Side-chain swaps in a minibinder against a VOC family protein

The target is a VOC family protein from Actinomycetota.

Target sequence: MARLKQIVVDCETPSSLARFWAAALDEFEVRPYDDDEIDRLASLGYTPETDPGVILDGPNLEICFQKVELEQRSKTPVHLDIDSTDQHAEVERLVALGATVKERFDSHTWMLDPESNDFCVMNATDR

Starting binder: SRKADIARQTALFKQFLAVLKTDRAEAHRILNAMYRVKEGSDSRTVEKSFMEAVNLYRAVYSQ

Here is the predicted structure of the unmutated complex.
């Protein structure tokens, strides 16, 4: 059984778009930047304002705004990531429902739904 | 330590970015290495960097 873990929105300006949605959506806020994250971003040449991957935190869901190059942006810029405590069994169940496997990693399985939309099945974080 | 985990993950992420568009197999291997760092850490910064790599790999290779 899977849970919705994250929605990923491909975009050009993550910080600006995340602020729009934080203002539009009750209970969602831009994830605070602590010193560790500020230092990591600086080592990559970024600031919180230019962060290529801004996270909105909600009660049970993350929304990530991910900067992607224009030529890599699909017509459907919204992607679902789901997680399961038994990734192998969940992948088999989803294949039986009409999904296909695109690529397997140690951490997740990249899949296509019946209309060839990308999504990932991840390992559930320890709970 | 958390700082050591962040430094290791950041180094892997830079390597990942350097090969992402030119060596798919190496990008895949580095992503798995980043997963192992995430598994051994309680840092949200380590996890965020791992998830960024997952998202970028999908964006580049989804056409």
């Amino acid at each position: 059984m899977a849970r919705l873990k994250q929605i990923v929105v491909d975009c050009e300006t993550p910080s600006s778009l995340a602020r729009f949605w934080a203002a539009a959506l009750d209970e969602f806020e831009v994830r605070p930047y602590d010193d560790d994250e500020i230092d990591r971003l600086a080592s990559l040449g970024y600031t919180p304002e230019t962060d290529p991957g801004v996270i909105l935190d909600g009660p049970n869901l993350e929304i990530c705004f991910q900067k992607v190059e224009l030529e890599q942006r699909s017509k459907t810029p919204v992607h679902l990531d789901i997680d399961s405590t038994d990734q192998h069994a969940e992948v088999e169940r989803l294949v039986a429902l009409g999904a296909t496997v695109k690529e397997r990693f140690d951490s997740h399985t990249w899949m296509l739904d019946p209309e060839s939309n990308d999504f990932c099945v991840m390992n559930a974080t320890d709970r | 330590s958390r700082k050591a985990d962040i430094a290791r993950q950041t180094a892997l992420f830079k390597q990942f970015l350097a090969v992402l568009k030119t060596d798919r197999a190496e990008a895949h291997r580095i992503l798995n290495a980043m997963y192992r760092v995430k598994e051994g850490s309680d840092s949200r910064t380590v996890e965020k960097s791992f998830m960024e790599a997952v998202n970028l790999y999908r964006a580049v290779y989804s056409q």

All structures and binding outcomes here are predicted by computer; none is measured in a laboratory.

1. What happens when the starting binder takes the swaps E52W, R58F and Q63H? Result: It is predicted to bind worse, so the start remains the best design so far. The swaps remove salt bridges from binder E52 to target R40 and from binder R58 to target D81, while binder Q63 had only grazed the target. Lost charge pairing may matter, but the variant cannot be placed reliably enough to tell.

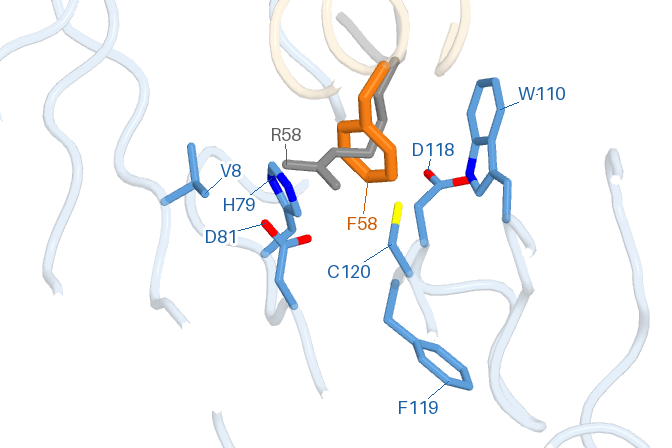
R58F near target H79, D81 and W110, with the old side chain gray, the new one orange and target residues blue. Each close-up shows one of several predicted models, with close polar atoms joined by dashes; some don't hold up in repeat predictions, and the text doesn't count them.

2. How do K21V and N32R affect the starting binder? Result: Predicted affinity decreases, and both are dropped. Binder K21, in a loop, had little contact, whereas N32 in helix 2 hydrogen-bonded to the backbone of target D106. Arginine may be too long for that spot, though the variant's position is uncertain.

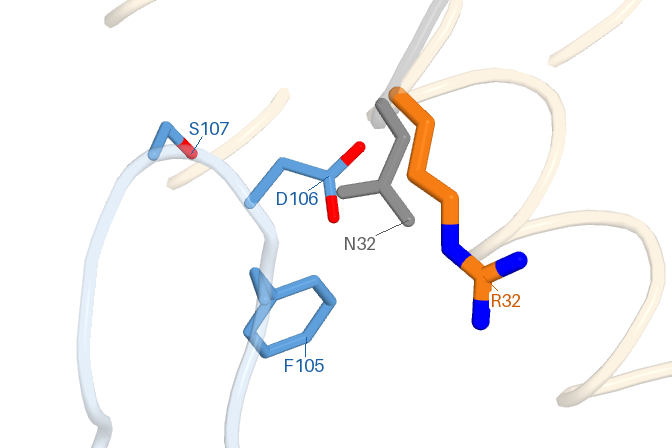
N32R, laid onto the earlier design's pose, beside target F105, D106 and S107.

3. What do T45S, M51R and V54K do in helix 3? Result: They are predicted to stabilize the complex and are carried forward. Binder S45 keeps the hydrogen bond to target E37. Binder R51 trades packing on target M122 for a hydrogen bond to Q6 and a salt bridge with E62. Binder K54 still lies against target H108 and pairs with D81, while binder R58 shifts to target D10. The added positive charges plausibly suit these acidic neighbors.

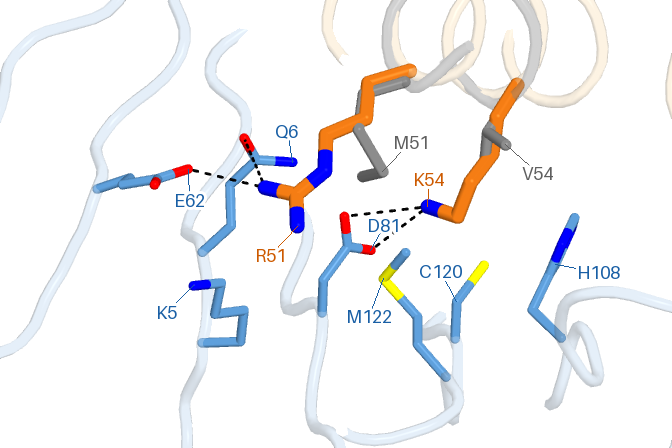
M51R and V54K among target Q6, E62, D81, H108 and M122.

4. How does the best design so far respond to F50E and R58S? Result: It is predicted to bind far worse, and neither swap stays. Binder F50 rested on target S107, and binder R58 reached target D10, H79, W110 and D118. No dependable pose emerges, but replacing a ring with a charge and a long side chain with a short one probably sacrifices packing.

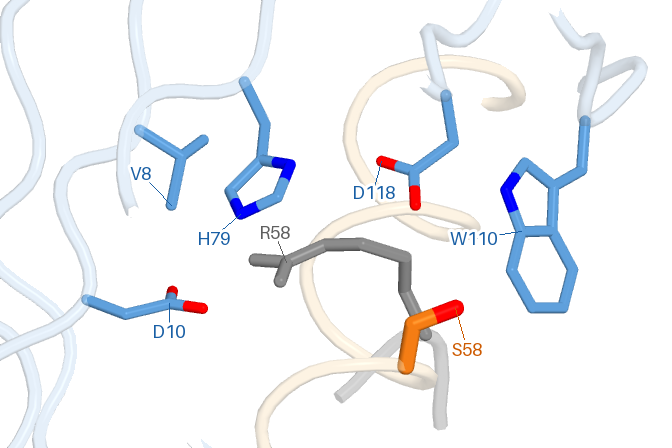
R58S, laid onto the earlier design's pose, near target D10, H79 and W110.

5. What comes of E39L, R58L and A59K? Result: Predicted affinity is about the same, and the swaps are not kept. Binder L58 retains packing on target H79, W110 and D118 but loses the salt bridge to D10. Binder K59 picks up that bridge in place of alanine's contact with target V68, perhaps compensating. Binder position 39 has no lasting contact either way.

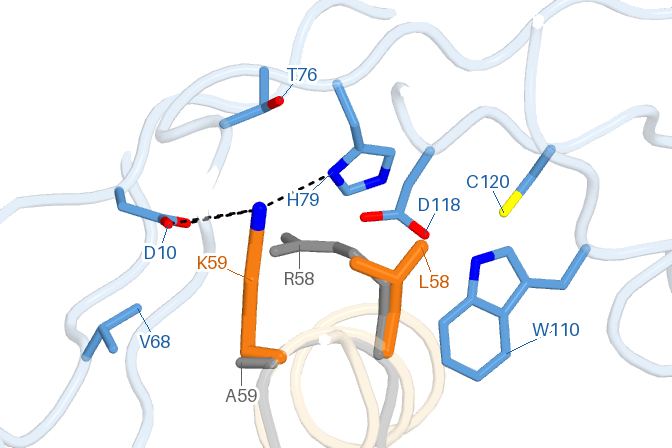
R58L and A59K with target D10, V68, H79 and W110.

6. Where do K21M, R24Y and Q63S leave the design? Result: It is roughly level by the score, so nothing is adopted. Binder Y24 replaces a salt bridge to target E103 with a hydrogen bond and packing. In the binder's loops, M21 gives up a salt bridge to target E69, and S63 a hydrogen bond to the backbone of target Q72. Those loop contacts may contribute little.

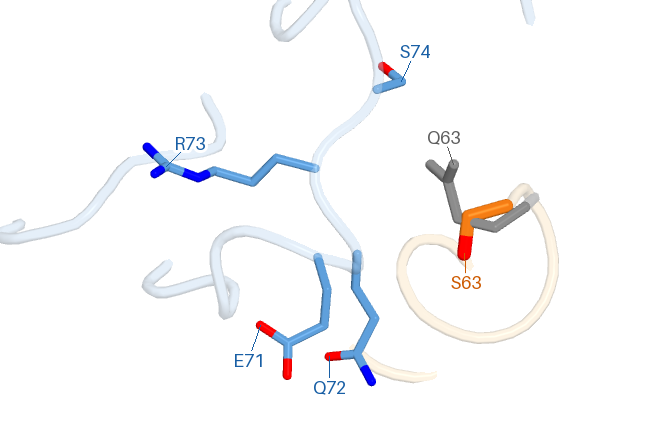
Q63S beside target E71, Q72 and S74.

7. What is the effect of K21Q, R24N and K48I? Result: They are predicted to destabilize the complex greatly and are discarded. Binder K48 formed salt bridges with target E37 and D51 and a hydrogen bond to the G53 backbone, none of which isoleucine's side chain can make. Since binder positions 21 and 24 tolerated other swaps in round 6, K48I is the main suspect, although no trustworthy pose confirms it.

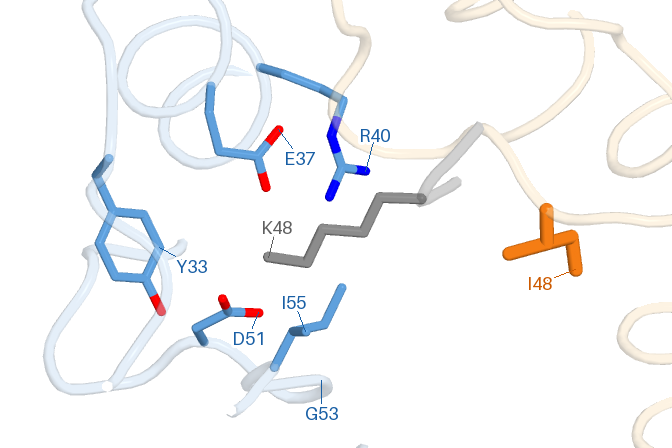
K48I, laid onto the earlier design's pose, among target E37, D51 and G53.

8. How does the design fare with R58M, A59Y and S62D? Result: Predicted affinity increases, making this the best design so far. Binder M58 loses the salt bridge to target D10 but still packs against H79 and W110. Where alanine met only target V68, binder Y59 also covers target Q72 and S74 and hydrogen-bonds to the E69 and Q72 backbones. Binder D62 adds salt bridges to target K75 and K102. Any of these swaps could supply the gain.

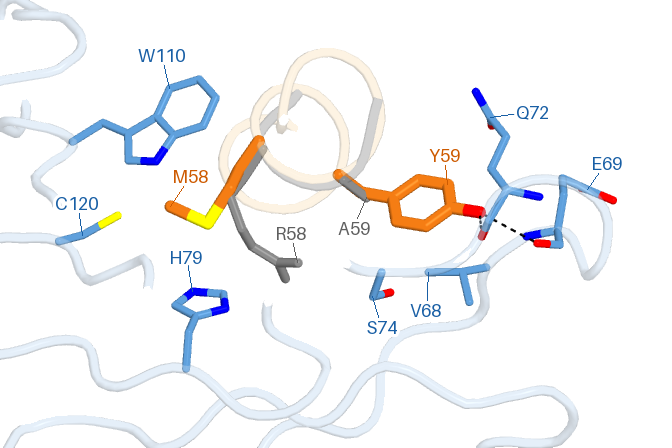
R58M and A59Y with target V68, Q72, H79 and W110.

9. What follows from R24Y, M58I and Y59H? Result: The variant is far inferior by the score and is set aside. This time binder Y24 makes no steady contact with target E103. Branched binder I58 keeps target W110 and meets D118 but loses H79 and C120, while the smaller binder H59 loses target S74 and the E69 backbone bond. These losses may add up.

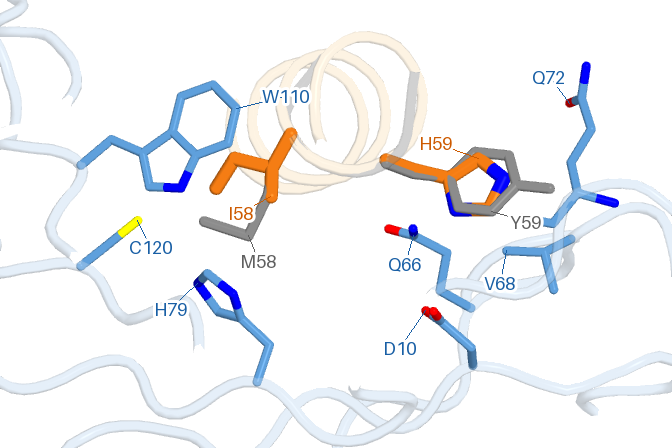
Y59H and M58I near target V68, Q72, H79 and W110.

10. What if the swaps are K21Q and Y59K? Result: The design is predicted to bind worse, so both are rejected. Binder position 21 has little contact before or after, which points to position 59. Lysine there pairs with target D10 and bonds to the T76 backbone, but apparently cannot make up for tyrosine's packing and backbone bonds along target V68 to S74.

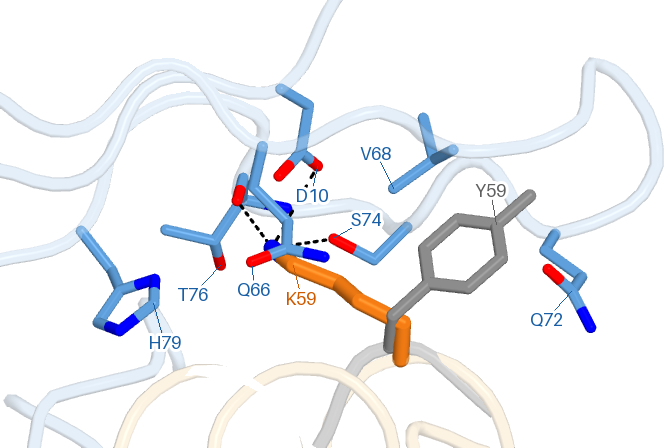
Y59K among target D10, V68, Q72 and T76.

11. How do Y35I and L56Y compare with the best design so far? Result: The pair is inferior by the score and is not retained. Binder I35 still sits against target D106 and S107 but has no hydroxyl to bond with N123. Binder Y56 packs more closely on target Q66 than leucine did. The missing hydrogen bond is a plausible cause, though it is not tested alone.

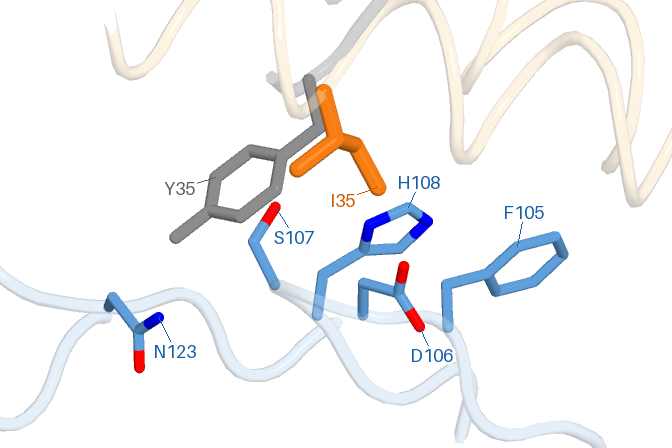
Y35I beside target D106, S107 and N123.

12. What do R44Q, E52Q and M58R bring? Result: Predicted affinity decreases sharply, and the swaps are dropped. The binder's new glutamines relieve like-charge contacts with target R31 and D51 but forfeit salt bridges to D57 and R40, leaving a hydrogen bond to R40. Binder R58 contacts target H79 and W110 without regaining its earlier salt bridge. Lost pairing and an unpaired charge could both be costly.

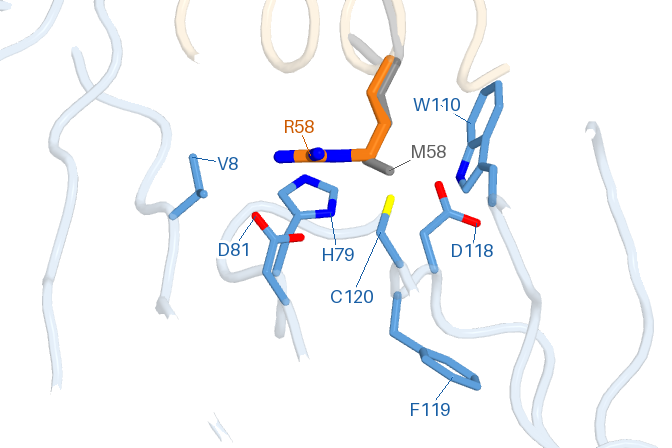
M58R near target H79, D81, W110 and D118.

13. What happens with N32E, Y59F and D62S? Result: This variant is predicted to bind far worse and is abandoned. Lacking a hydroxyl, binder F59 makes no bonds to the target backbone and touches only target V68. Binder S62 loses the salt bridges to target K75 and K102. Binder E32 adds a hydrogen bond to target S107 but brings negative charge beside D106. Each swap may share in the decline.

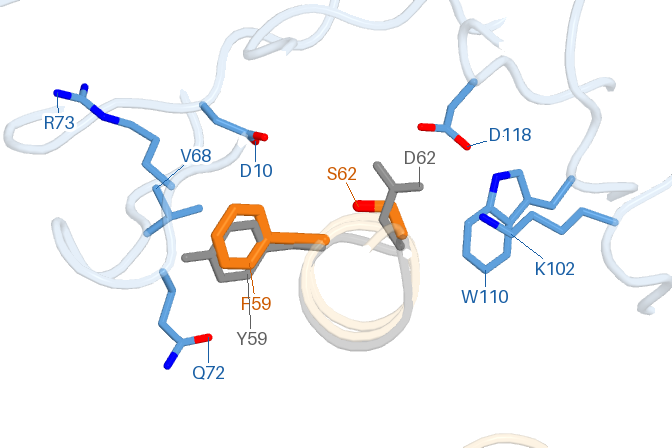
Y59F and D62S with target V68, Q72, K102 and W110.

14. How do K3I, T10E and Y57W affect the complex? Result: They are predicted to destabilize it severely, and none is kept. In helix 1, binder I3 loses the salt bridge to target D36, and binder E10 exchanges packing on target L44 for a hydrogen bond to S43. Binder W57 keeps tyrosine's partners, target E103, F105 and W110, yet binder H28 loses hold of E103, possibly displaced by the larger ring.

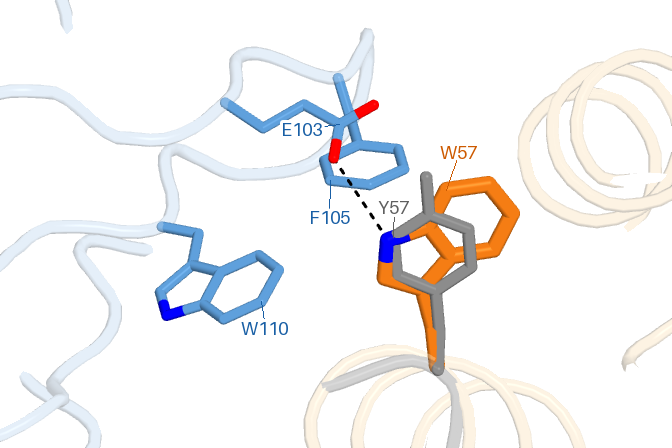
Y57W against target E103, F105 and W110.

15. What changes with L31V and K38Y in helix 2? Result: The design is predicted to bind better, and both swaps are carried forward. Binder V31 stays against target F105, while binder Y38 settles onto target T125, which lysine only brushed. Elsewhere, binder F50 gains packing on target M122, and binder R51 switches from target E62 to D81. The new ring or a subtle reseating may explain the gain.

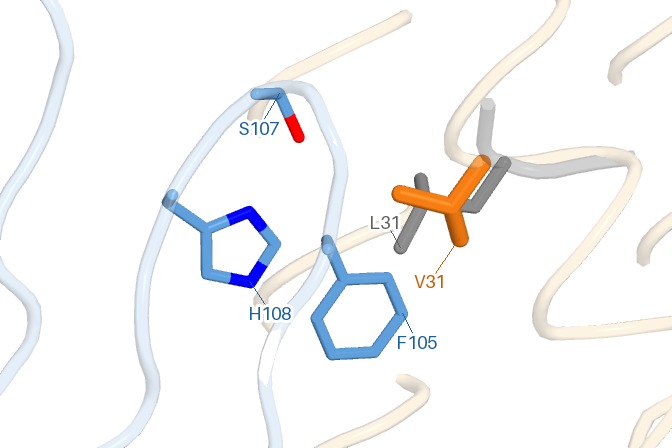
L31V beside target F105, S107 and H108.

16. What do Y38P, S49D and Y61P do? Result: Predicted affinity decreases steeply, and the swaps are discarded. Binder Y38 and Y61 lay against target T125 and W110, respectively; prolines remove those rings and tend to disrupt helices. Binder D49 might pair with nearby target R40, but the variant's placement is too uncertain to say.

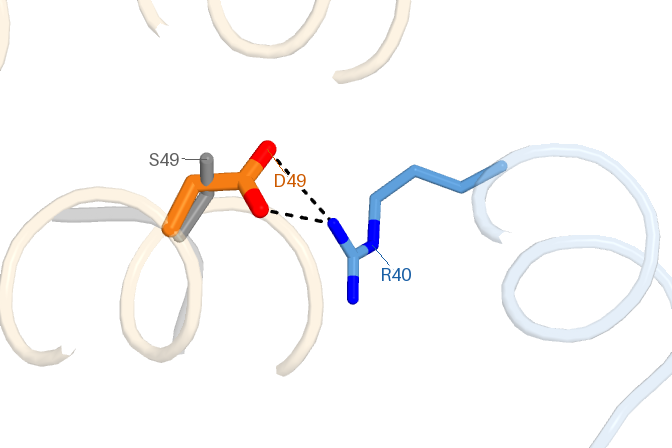
S49D near target R40.

The best design overall comes from round 15 and carries L31V, K38Y, T45S, M51R, V54K, R58M, A59Y and S62D. It is predicted to bind far better than the start, with a confidently modelled interface.

Final binder: SRKADIARQTALFKQFLAVLKTDRAEAHRIVNAMYRVYEGSDSRSVEKSFREAKNLYMYVYDQ

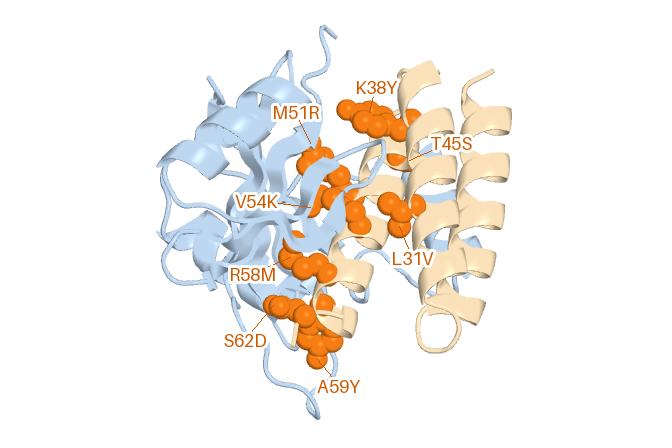
The whole final complex, with the target pale blue, the binder pale orange and side chains that differ from the start as orange spheres.

What does this target want from a binder? The predictions favor an interface carried largely by helix 3, with matched charges: binder K48 facing target E37 and D51, binder R51 and K54 near target D81, and binder E52 facing target R40. Around that helix's end, they favor methionine at 58 against target H79 and W110, tyrosine at 59 bonding to the target backbone, and an acid at 62 beside target K75. Helix 2 appears to help through binder H28 on target E103, binder Y35 on target N123 and binder Y38 on target T125.

The predictions disfavor stripping helix 3 of its salt bridges without replacement, removing the tyrosine hydroxyls at binder positions 35 and 59, and putting proline into the helices. Because every round combines swaps, these preferences for single positions remain inferences.